# Reshaping a nanobody against a bacterial DUF465 domain-containing protein

The starting design is a nanobody that lies along a helix of a bacterial DUF465 domain-containing protein, meeting it with its CDR loops and part of its framework. All structures and effects described here are computed by a prediction model, so real binding may differ.

Target: MSETGHDLHSLFPGQGPALHALKLQDAHFRTLAEQHHDVTLEIQRIEDGLVAASDQRVEALKKQRLQLLDEVAALVAAHEAA

Starting nanobody: QVQLQESGGGLVQPGGSLRLSCAASGLISTRNVRSWYRQAPGKERELVATTSSSGSFTQYADSVKGRFTISRDNAKNTVSLQMNSLKPEDTAVYYCNLFIEIGGRSEDYWGQGTQVTVSS

A model of the two together, with the target as the first chain:
């Protein structure tokens, strides 16, 4: 079934103000957030049976999502260190 | 050019533990995702665990959650899989995988596999 907790606020608890500031101030963050949302939605559609995809496609999407999270985490960390 | 070498497989009793390791060599992007897969006789290869480039984000197959832990040591280009509370159904060849996405193109690299046997 679908997994809860894949949105960025759920994945970065207590860091809502940093996420909000980055959304307003950082174009790279906005690109990463859009990409993460798109990949998350595509995985959900495949797992819900709305879109056909190979196992390899879903696995690649899940790996891409983890890579996007690392990039967001780096931006959040840099923002809080400033 | 990227080469992966698994180690740590073997024969273990149910309830036992093993730690698999996978060393990567060659020209490797720092942005790589490491995974463990397994394939039991007569079954399709399945993803077991995956970890992000920093090691901070992980995902596990439901059948191994709470029993297996993936970790990585980026200074040594090594990923490990700690397998606790092993069951006969964990018997499989385990493969490490290194995934890179460059310019929208995905590349996967595979080790040759290490056998894990859990005898009941």
């Amino acid at each position: 079934m679908s997994e809860t907790g894949h949105d960025l606020h759920s994945l970065f608890p207590g860091q809502g103000p940093a996420l909000h500031a980055l959304k307003l101030q950082d174009a790279h963050f906005r690109t990463l957030a859009e990409q993460h949302h798109d990949v998350t939605l595509e995985i959900q559609r495949i797992e819900d049976g709305l879109v056909a995809a190979s196992d390899q496609r879903v696995e690649a999407l899940k790996k891409q999502r983890l890579q996007l999270l690392d990039e967001v985490a780096a931006l959040v960390a840099a923002h809080e260190a400033a | 050019q990227v080469q992966l070498q698994e180690s740590g497989g073997g024969l273990v009793q149910p309830g036992g533990s093993l730690r698999l390791s996978c060393a990567a060599s060659g020209l490797i992007s720092t942005r790589n995702v490491r995974s463990w897969y397994r394939q039991a006789p007569g079954k399709e290869r399945e993803l077991v665990a995956t970890t992000s480039s920093s090691g901070s984000f992980t995902q596990y197959a439901d059948s191994v959650k709470g029993r297996f832990t993936i970790s990585r040591d980026n200074a040594k280009n090594t990923v490990s899989l700690q397998m606790n509370s092993l069951k006969p159904e964990d018997t499989a060849v385990y493969y490490c995988n290194l995934f890179i996405e460059i310019g929208g193109r995905s590349e996967d690299y595979w080790g040759q596999g290490t056998q894990v046997t859990v005898s009941s």

Numbering is sequential along each chain, not by an antibody scheme. At one end of the site, nanobody Tyr37, Asn97 and Asp108 converge on target Lys63. At the other, the CDR2 serines hydrogen-bond to target Asp70, while nanobody Phe57 covers a largely hydrophobic patch beside it.

## Ser52→Lys/Phe99→Leu

Nanobody Ser52 rests against target Leu66 and hydrogen-bonds to Asp70, while Phe99 in CDR3 lies over target Ala60, Lys63 and Gln64. The design comes out far behind the start in the prediction. The model finds no reliable placement for it, perhaps because lysine is too long for the serine's niche, though either replacement could be responsible.

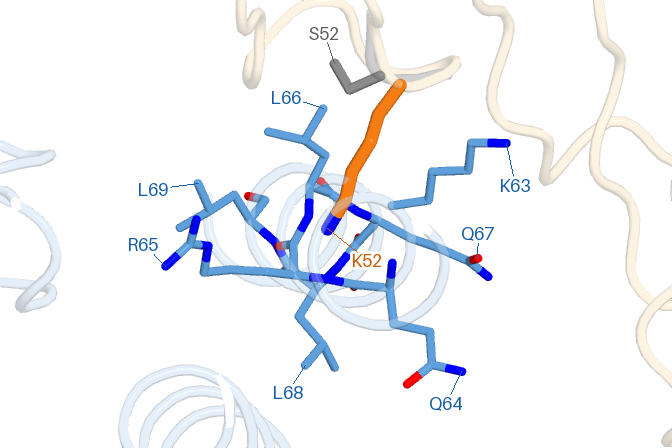
Ser52→Lys is overlaid on the earlier pose near target Leu66 and Gln67, with the old side chain gray, the new one orange and target residues blue. Here and below, any dashes link polar atoms that lie close in one sampled model; some don't hold up in repeat predictions, and the text doesn't count them.

## Ser52→Asp/Phe57→Leu

Ser52, the partner of target Asp70, changes together with Phe57, whose ring covers target Phe12, Leu69, Asp70 and Ala73. Predicted affinity decreases sharply, and the pose becomes uncertain. A carboxylate facing Asp70 would probably be repelled, and leucine offers less surface than the ring.

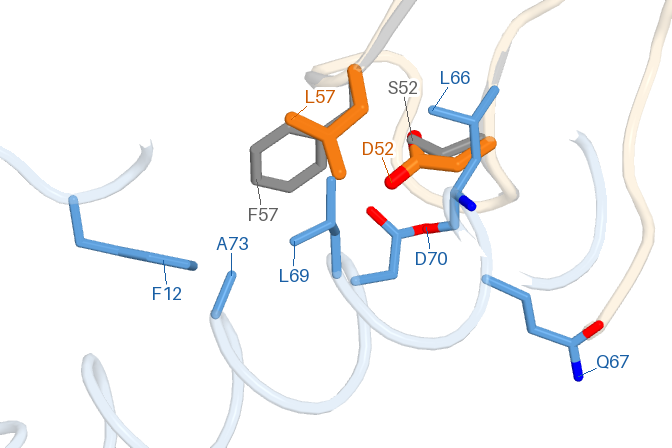
Ser52→Asp/Phe57→Leu is superimposed on the earlier pose beside target Phe12, Leu66, Leu69 and Asp70.

## Ser53→Gly/Phe57→Trp

Ser53 reaches target Asp70 through its backbone, and Phe57 fills the neighboring patch. This pair is predicted to impair binding severely. No convincing complex emerges; glycine may loosen the loop, or the indole may be too large.

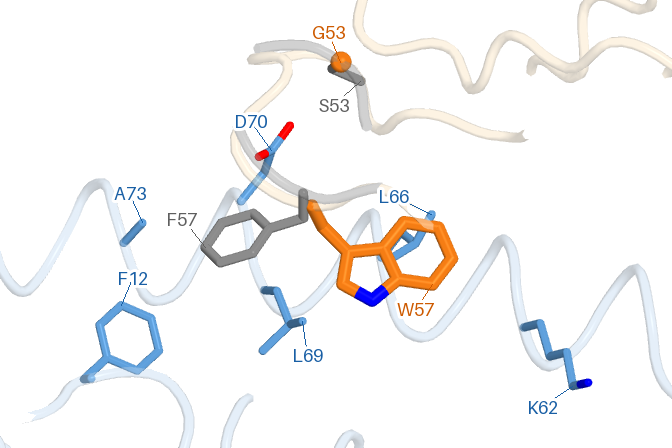
Ser53→Gly/Phe57→Trp is laid onto the earlier pose with target Phe12, Leu69, Asp70 and Ala73.

## Thr50→Asn/Ser52→Asn

Both original residues lean on target Leu66, and Ser52 also bonds to Asp70. By the model, the design is much less likely to bind. Its position is unresolved, but polar amides would plausibly make poor neighbors for a leucine in so tight a space.

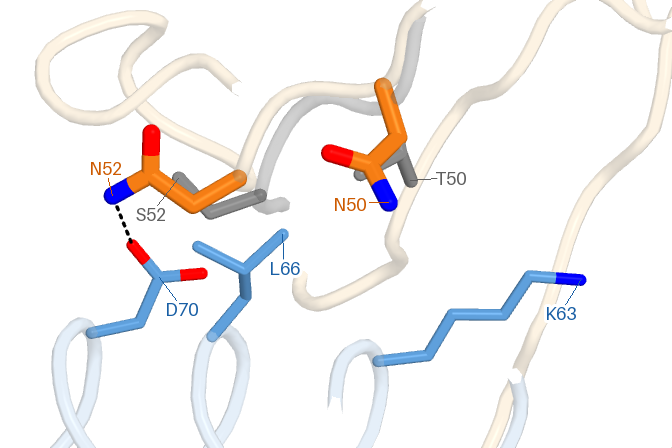
Thr50→Asn/Ser52→Asn appears with target Lys63, Leu66 and Asp70.

## Ser35→Ile/Ser54→Asp

Ser35 only grazes target Lys63, whereas Ser54 holds target Asp70 by both backbone and hydroxyl. The prediction puts this design far behind, so the start remains the incumbent. With no dependable pose, repulsion between the aspartates and crowding near Lys63 are both possible causes.

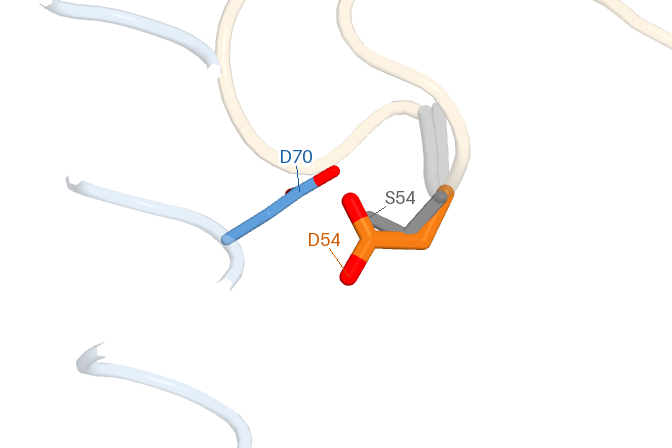
Ser54→Asp is overlaid on the earlier pose next to target Asp70.

## Thr30→Arg

Thr30, in CDR1, makes no consistent contact with the target. Predicted affinity increases, and this design becomes the incumbent. Arg30 has no steady partner either, so its contacts do not explain the gain.

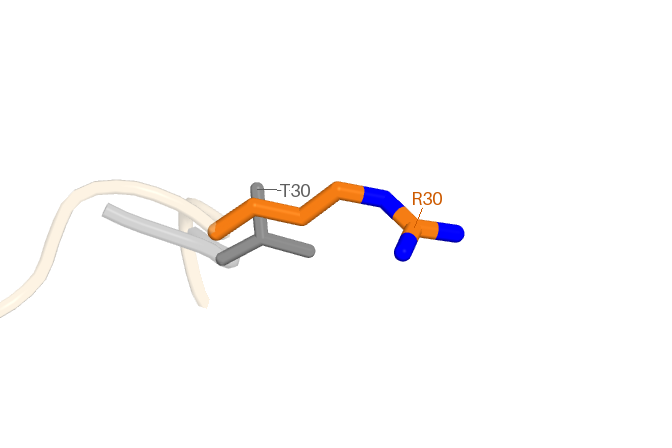
Thr30→Arg is shown with no target residue near enough to draw.

## Arg31→Tyr/Phe57→Asn

Arg31, salt-bridged to target Glu71 at the start, lies against target Gln67 in the incumbent; Phe57 still covers its patch. The design falls far behind in the prediction. Tyr31 meets target Gln67, Asp70 and Glu71, but Asn57 only skims Leu66 and Leu69. The nanobody shifts, losing the packing of Tyr37 on target Glu59 and of Thr50 on target Leu66. Removing the hydrophobic ring is a likely, though unisolated, cause.

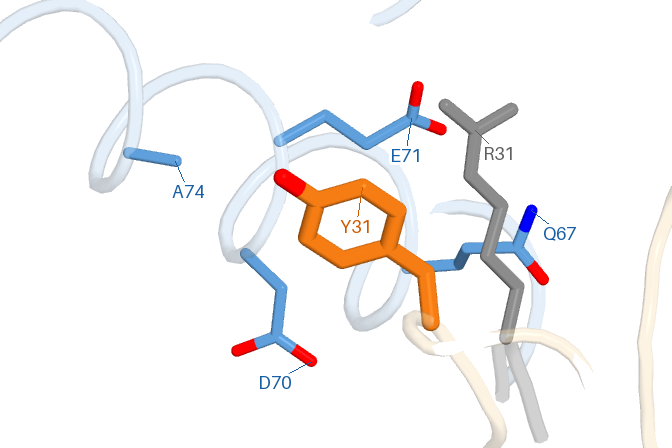
Arg31→Tyr is shown with target Gln67, Asp70, Glu71 and Ala74.

## Ile100→Trp

Ile100 sits in CDR3 without a regular target partner. The replacement is predicted to impair binding. Trp100 merely brushes target Gln67, which gains a backbone hydrogen bond with nanobody Glu101, while nanobody Ser53 switches its hydroxyl from Gln67 to Asp70. The ring seems to rearrange its surroundings while adding little packing.

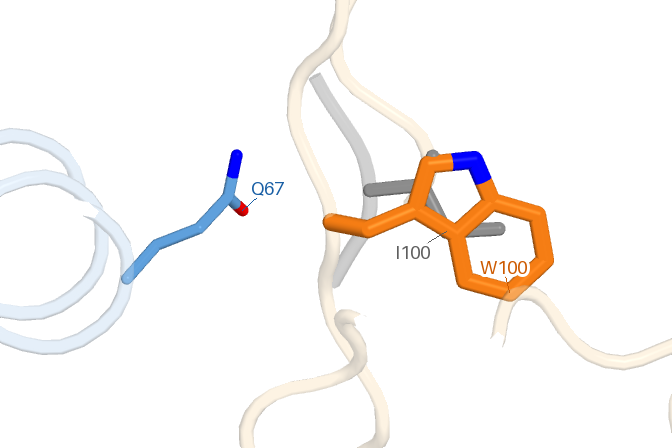
Ile100→Trp appears beside target Gln67.

## Val33→Ile/Ser54→Tyr

Val33 in CDR1 touches target Lys63, and Ser54 hydrogen-bonds to target Asp70. The model makes this design less likely to bind. Ile33 extends to target Leu66 and Gln67, but Tyr54 simply lies against Asp70, and Ser52 and Phe57 each lose some packing. The added surface probably cannot repay the hydrogen bonds taken from the carboxylate.

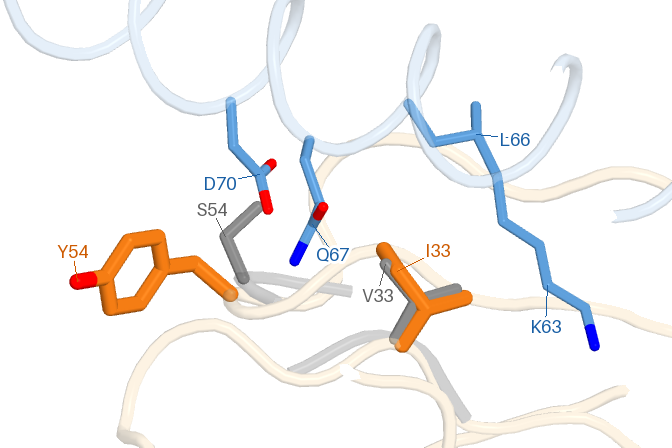
Val33→Ile/Ser54→Tyr is drawn with target Lys63, Leu66, Gln67 and Asp70.

## Ser53→Ala/Phe99→Trp

Ser53 bonds to target Gln67 by its hydroxyl and to Asp70 by its backbone; Phe99 spans target Ala60, Lys63 and Gln64. This design comes out ahead in the prediction, and both replacements join Arg30 in the incumbent. Ala53 keeps the backbone bond, Trp99 lies over Lys63 and Gln64, and nanobody Gln59 gains a hydrogen bond to target Arg65. The hydroxyl appears dispensable, and the indole may suit those long side chains, but neither replacement can be credited alone.

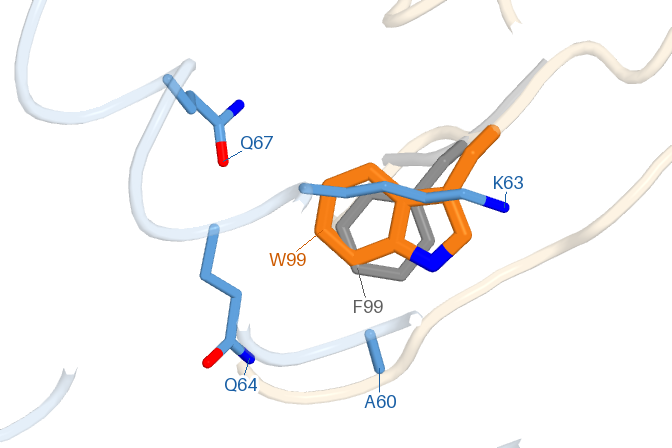
Phe99→Trp is shown with target Ala60, Lys63, Gln64 and Gln67.

## Ser52→Lys/Phe57→Arg

Ser52 contacts target Leu66 and Asp70, and Phe57 the patch around target Leu69. Predicted affinity drops steeply, with no trustworthy pose. Although positive charge might complement Asp70, these long, charged side chains probably fit its hydrophobic surroundings poorly.

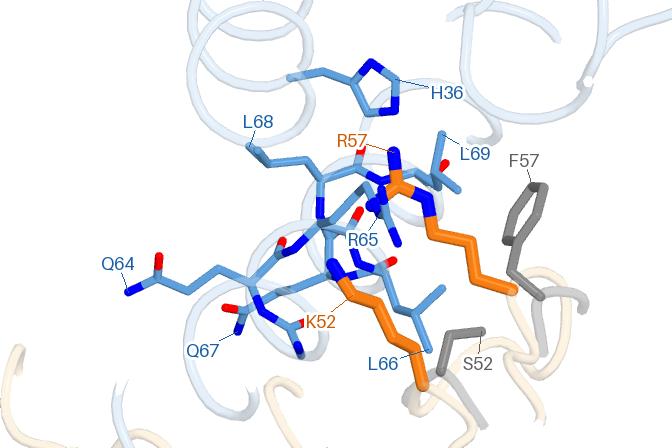
Ser52→Lys/Phe57→Arg is superimposed on the earlier pose with target His36 and Lys63 through Leu69.

## Arg31→Leu/Phe57→Arg

In this incumbent Arg31 pairs with target Glu71 again, and Phe57 remains against target Phe12 and Leu69. The design is far less likely to bind, according to the model, which cannot settle on an orientation. Leucine cannot form the salt bridge and arginine brings charge to a greasy patch, so both may contribute.

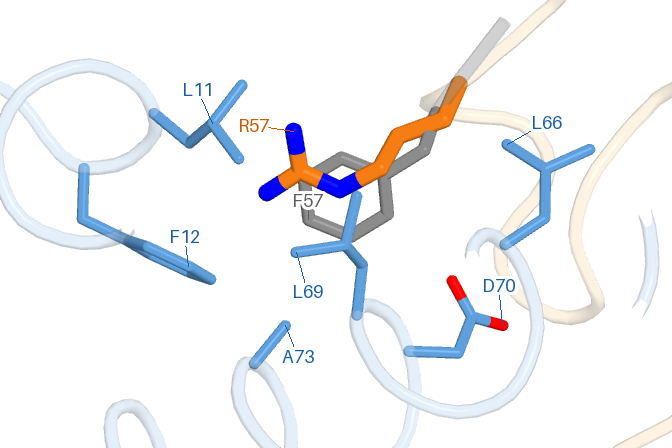
Phe57→Arg appears with target Leu11, Phe12, Leu66, Leu69, Asp70 and Ala73.

## Ser56→Leu/Glu101→Lys

Ser56 in CDR2 hardly reaches target Asp70, while Glu101 in CDR3 packs against and hydrogen-bonds to target Gln64. The pair is predicted to improve binding, and both are carried forward. Leu56 only grazes target Ala73, and Lys101 lightly touches target Gln64 and Gln67, so the contacts offer no clear explanation. Exchanging an acid for a base may suit the target's net negative charge, although that replacement is not tested alone.

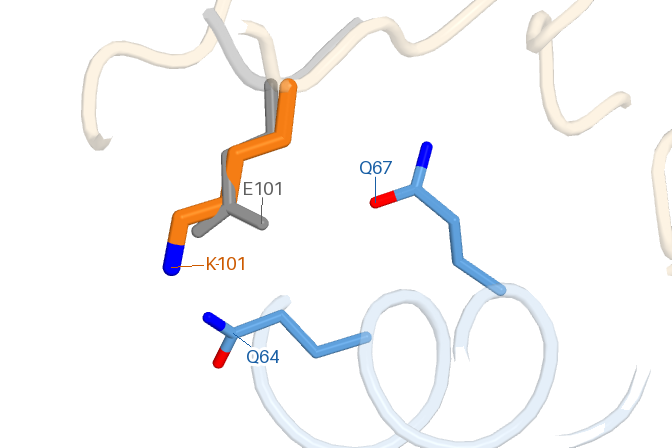
Glu101→Lys is drawn beside target Gln64 and Gln67.

## Thr51→Phe

Thr51 in CDR2 makes only glancing contact with target Leu66. A large decrease in predicted affinity follows. Phe51 finds no stable target contact, leaving the cause unclear; its bulk may distort the loop that presents Ser52 and Phe57.

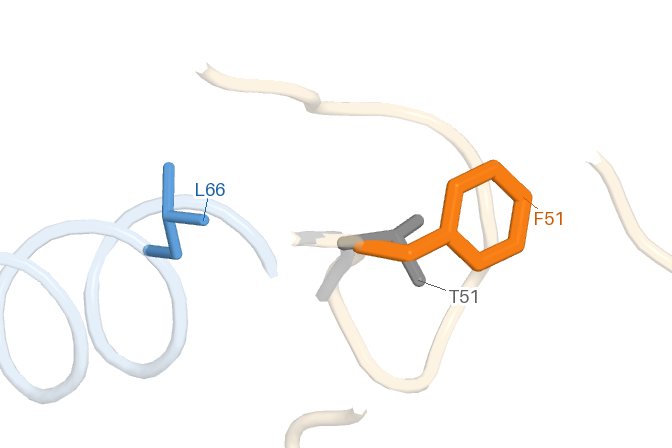
Thr51→Phe is shown with target Leu66.

## Ser52→Thr/Phe57→Leu

Ser52 sits against target Leu66 and Asp70, and Phe57 reaches across to target Phe12 and Ala73. In the prediction, the design lands far behind the incumbent. Thr52 preserves the hydrogen bond, but Leu57 packs against target Leu66, Leu69 and Asp70, giving up Phe12 and Ala73. Framework Tyr37 and Leu47 also lose their packing on target Glu59. The ring's reach probably matters, though threonine's extra methyl may contribute.

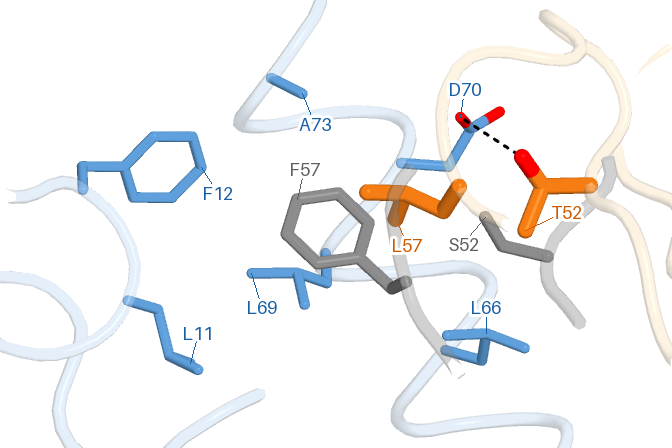
Ser52→Thr/Phe57→Leu appears with target Phe12, Leu66, Leu69, Asp70 and Ala73.

## Ser52→Phe/Ala53→Val

Both original residues hydrogen-bond to target Asp70, Ser52 through its hydroxyl and Ala53 through its backbone. The replacements are predicted to impair binding greatly and are not kept. No well-defined complex forms in the model, plausibly because the hydroxyl is gone and the added bulk crowds the helix.

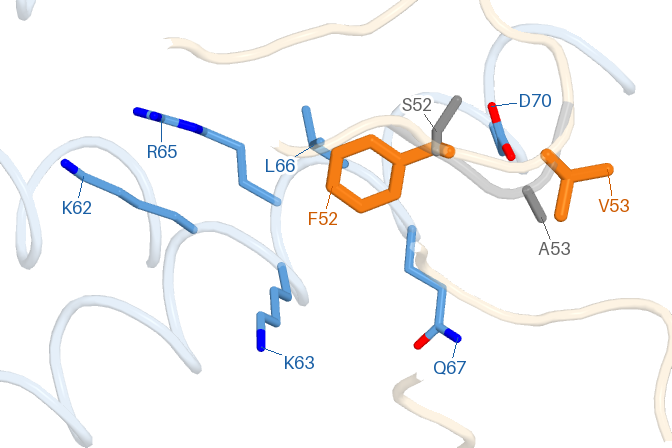
Ser52→Phe/Ala53→Val is laid onto the earlier pose near target Leu66, Gln67 and Asp70.

## Thr30→Arg/Ser53→Ala/Ser56→Leu/Phe99→Trp/Glu101→Lys

The best design overall carries these replacements. It comes out far ahead of the start in the prediction, with a confidently modelled interface.

Final nanobody: QVQLQESGGGLVQPGGSLRLSCAASGLISRRNVRSWYRQAPGKERELVATTSASGLFTQYADSVKGRFTISRDNAKNTVSLQMNSLKPEDTAVYYCNLWIKIGGRSEDYWGQGTQVTVSS

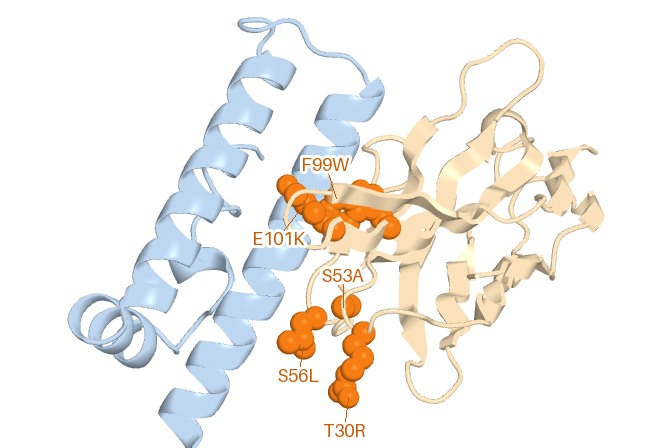
The whole final complex shows the target in pale blue and the nanobody in pale orange, with side chains that differ from the start as orange spheres.

## What the predictions favor against this target

The predictions favor a compact CDR2 around target Asp70, with serines at 52 and 54 and a backbone hydrogen bond from 53, where alanine suffices. Nanobody Thr50 and Gln59 rest on target Leu66, and Phe57 bridges target Phe12, Leu69 and Ala73. Every design replacing Ser52 or Phe57 falls far behind in the model, though always with a second replacement present.

Around target Lys63, the favored design keeps hydrogen bonds from Tyr37 and Asn97, a salt bridge from Asp108, and packing from Val33 and an aromatic ring at 99. Framework Tyr37 and Leu47 hold target Glu59, while Arg31 pairs with target Glu71.

The model leaves room for change at the rim, where favored designs carry basic residues at nanobody positions 30 and 101 and leucine at 56. It argues against large rings at 51 or 100 and, on the evidence of paired replacements, against charge or bulk at 52 and 54 or giving up phenylalanine at 57.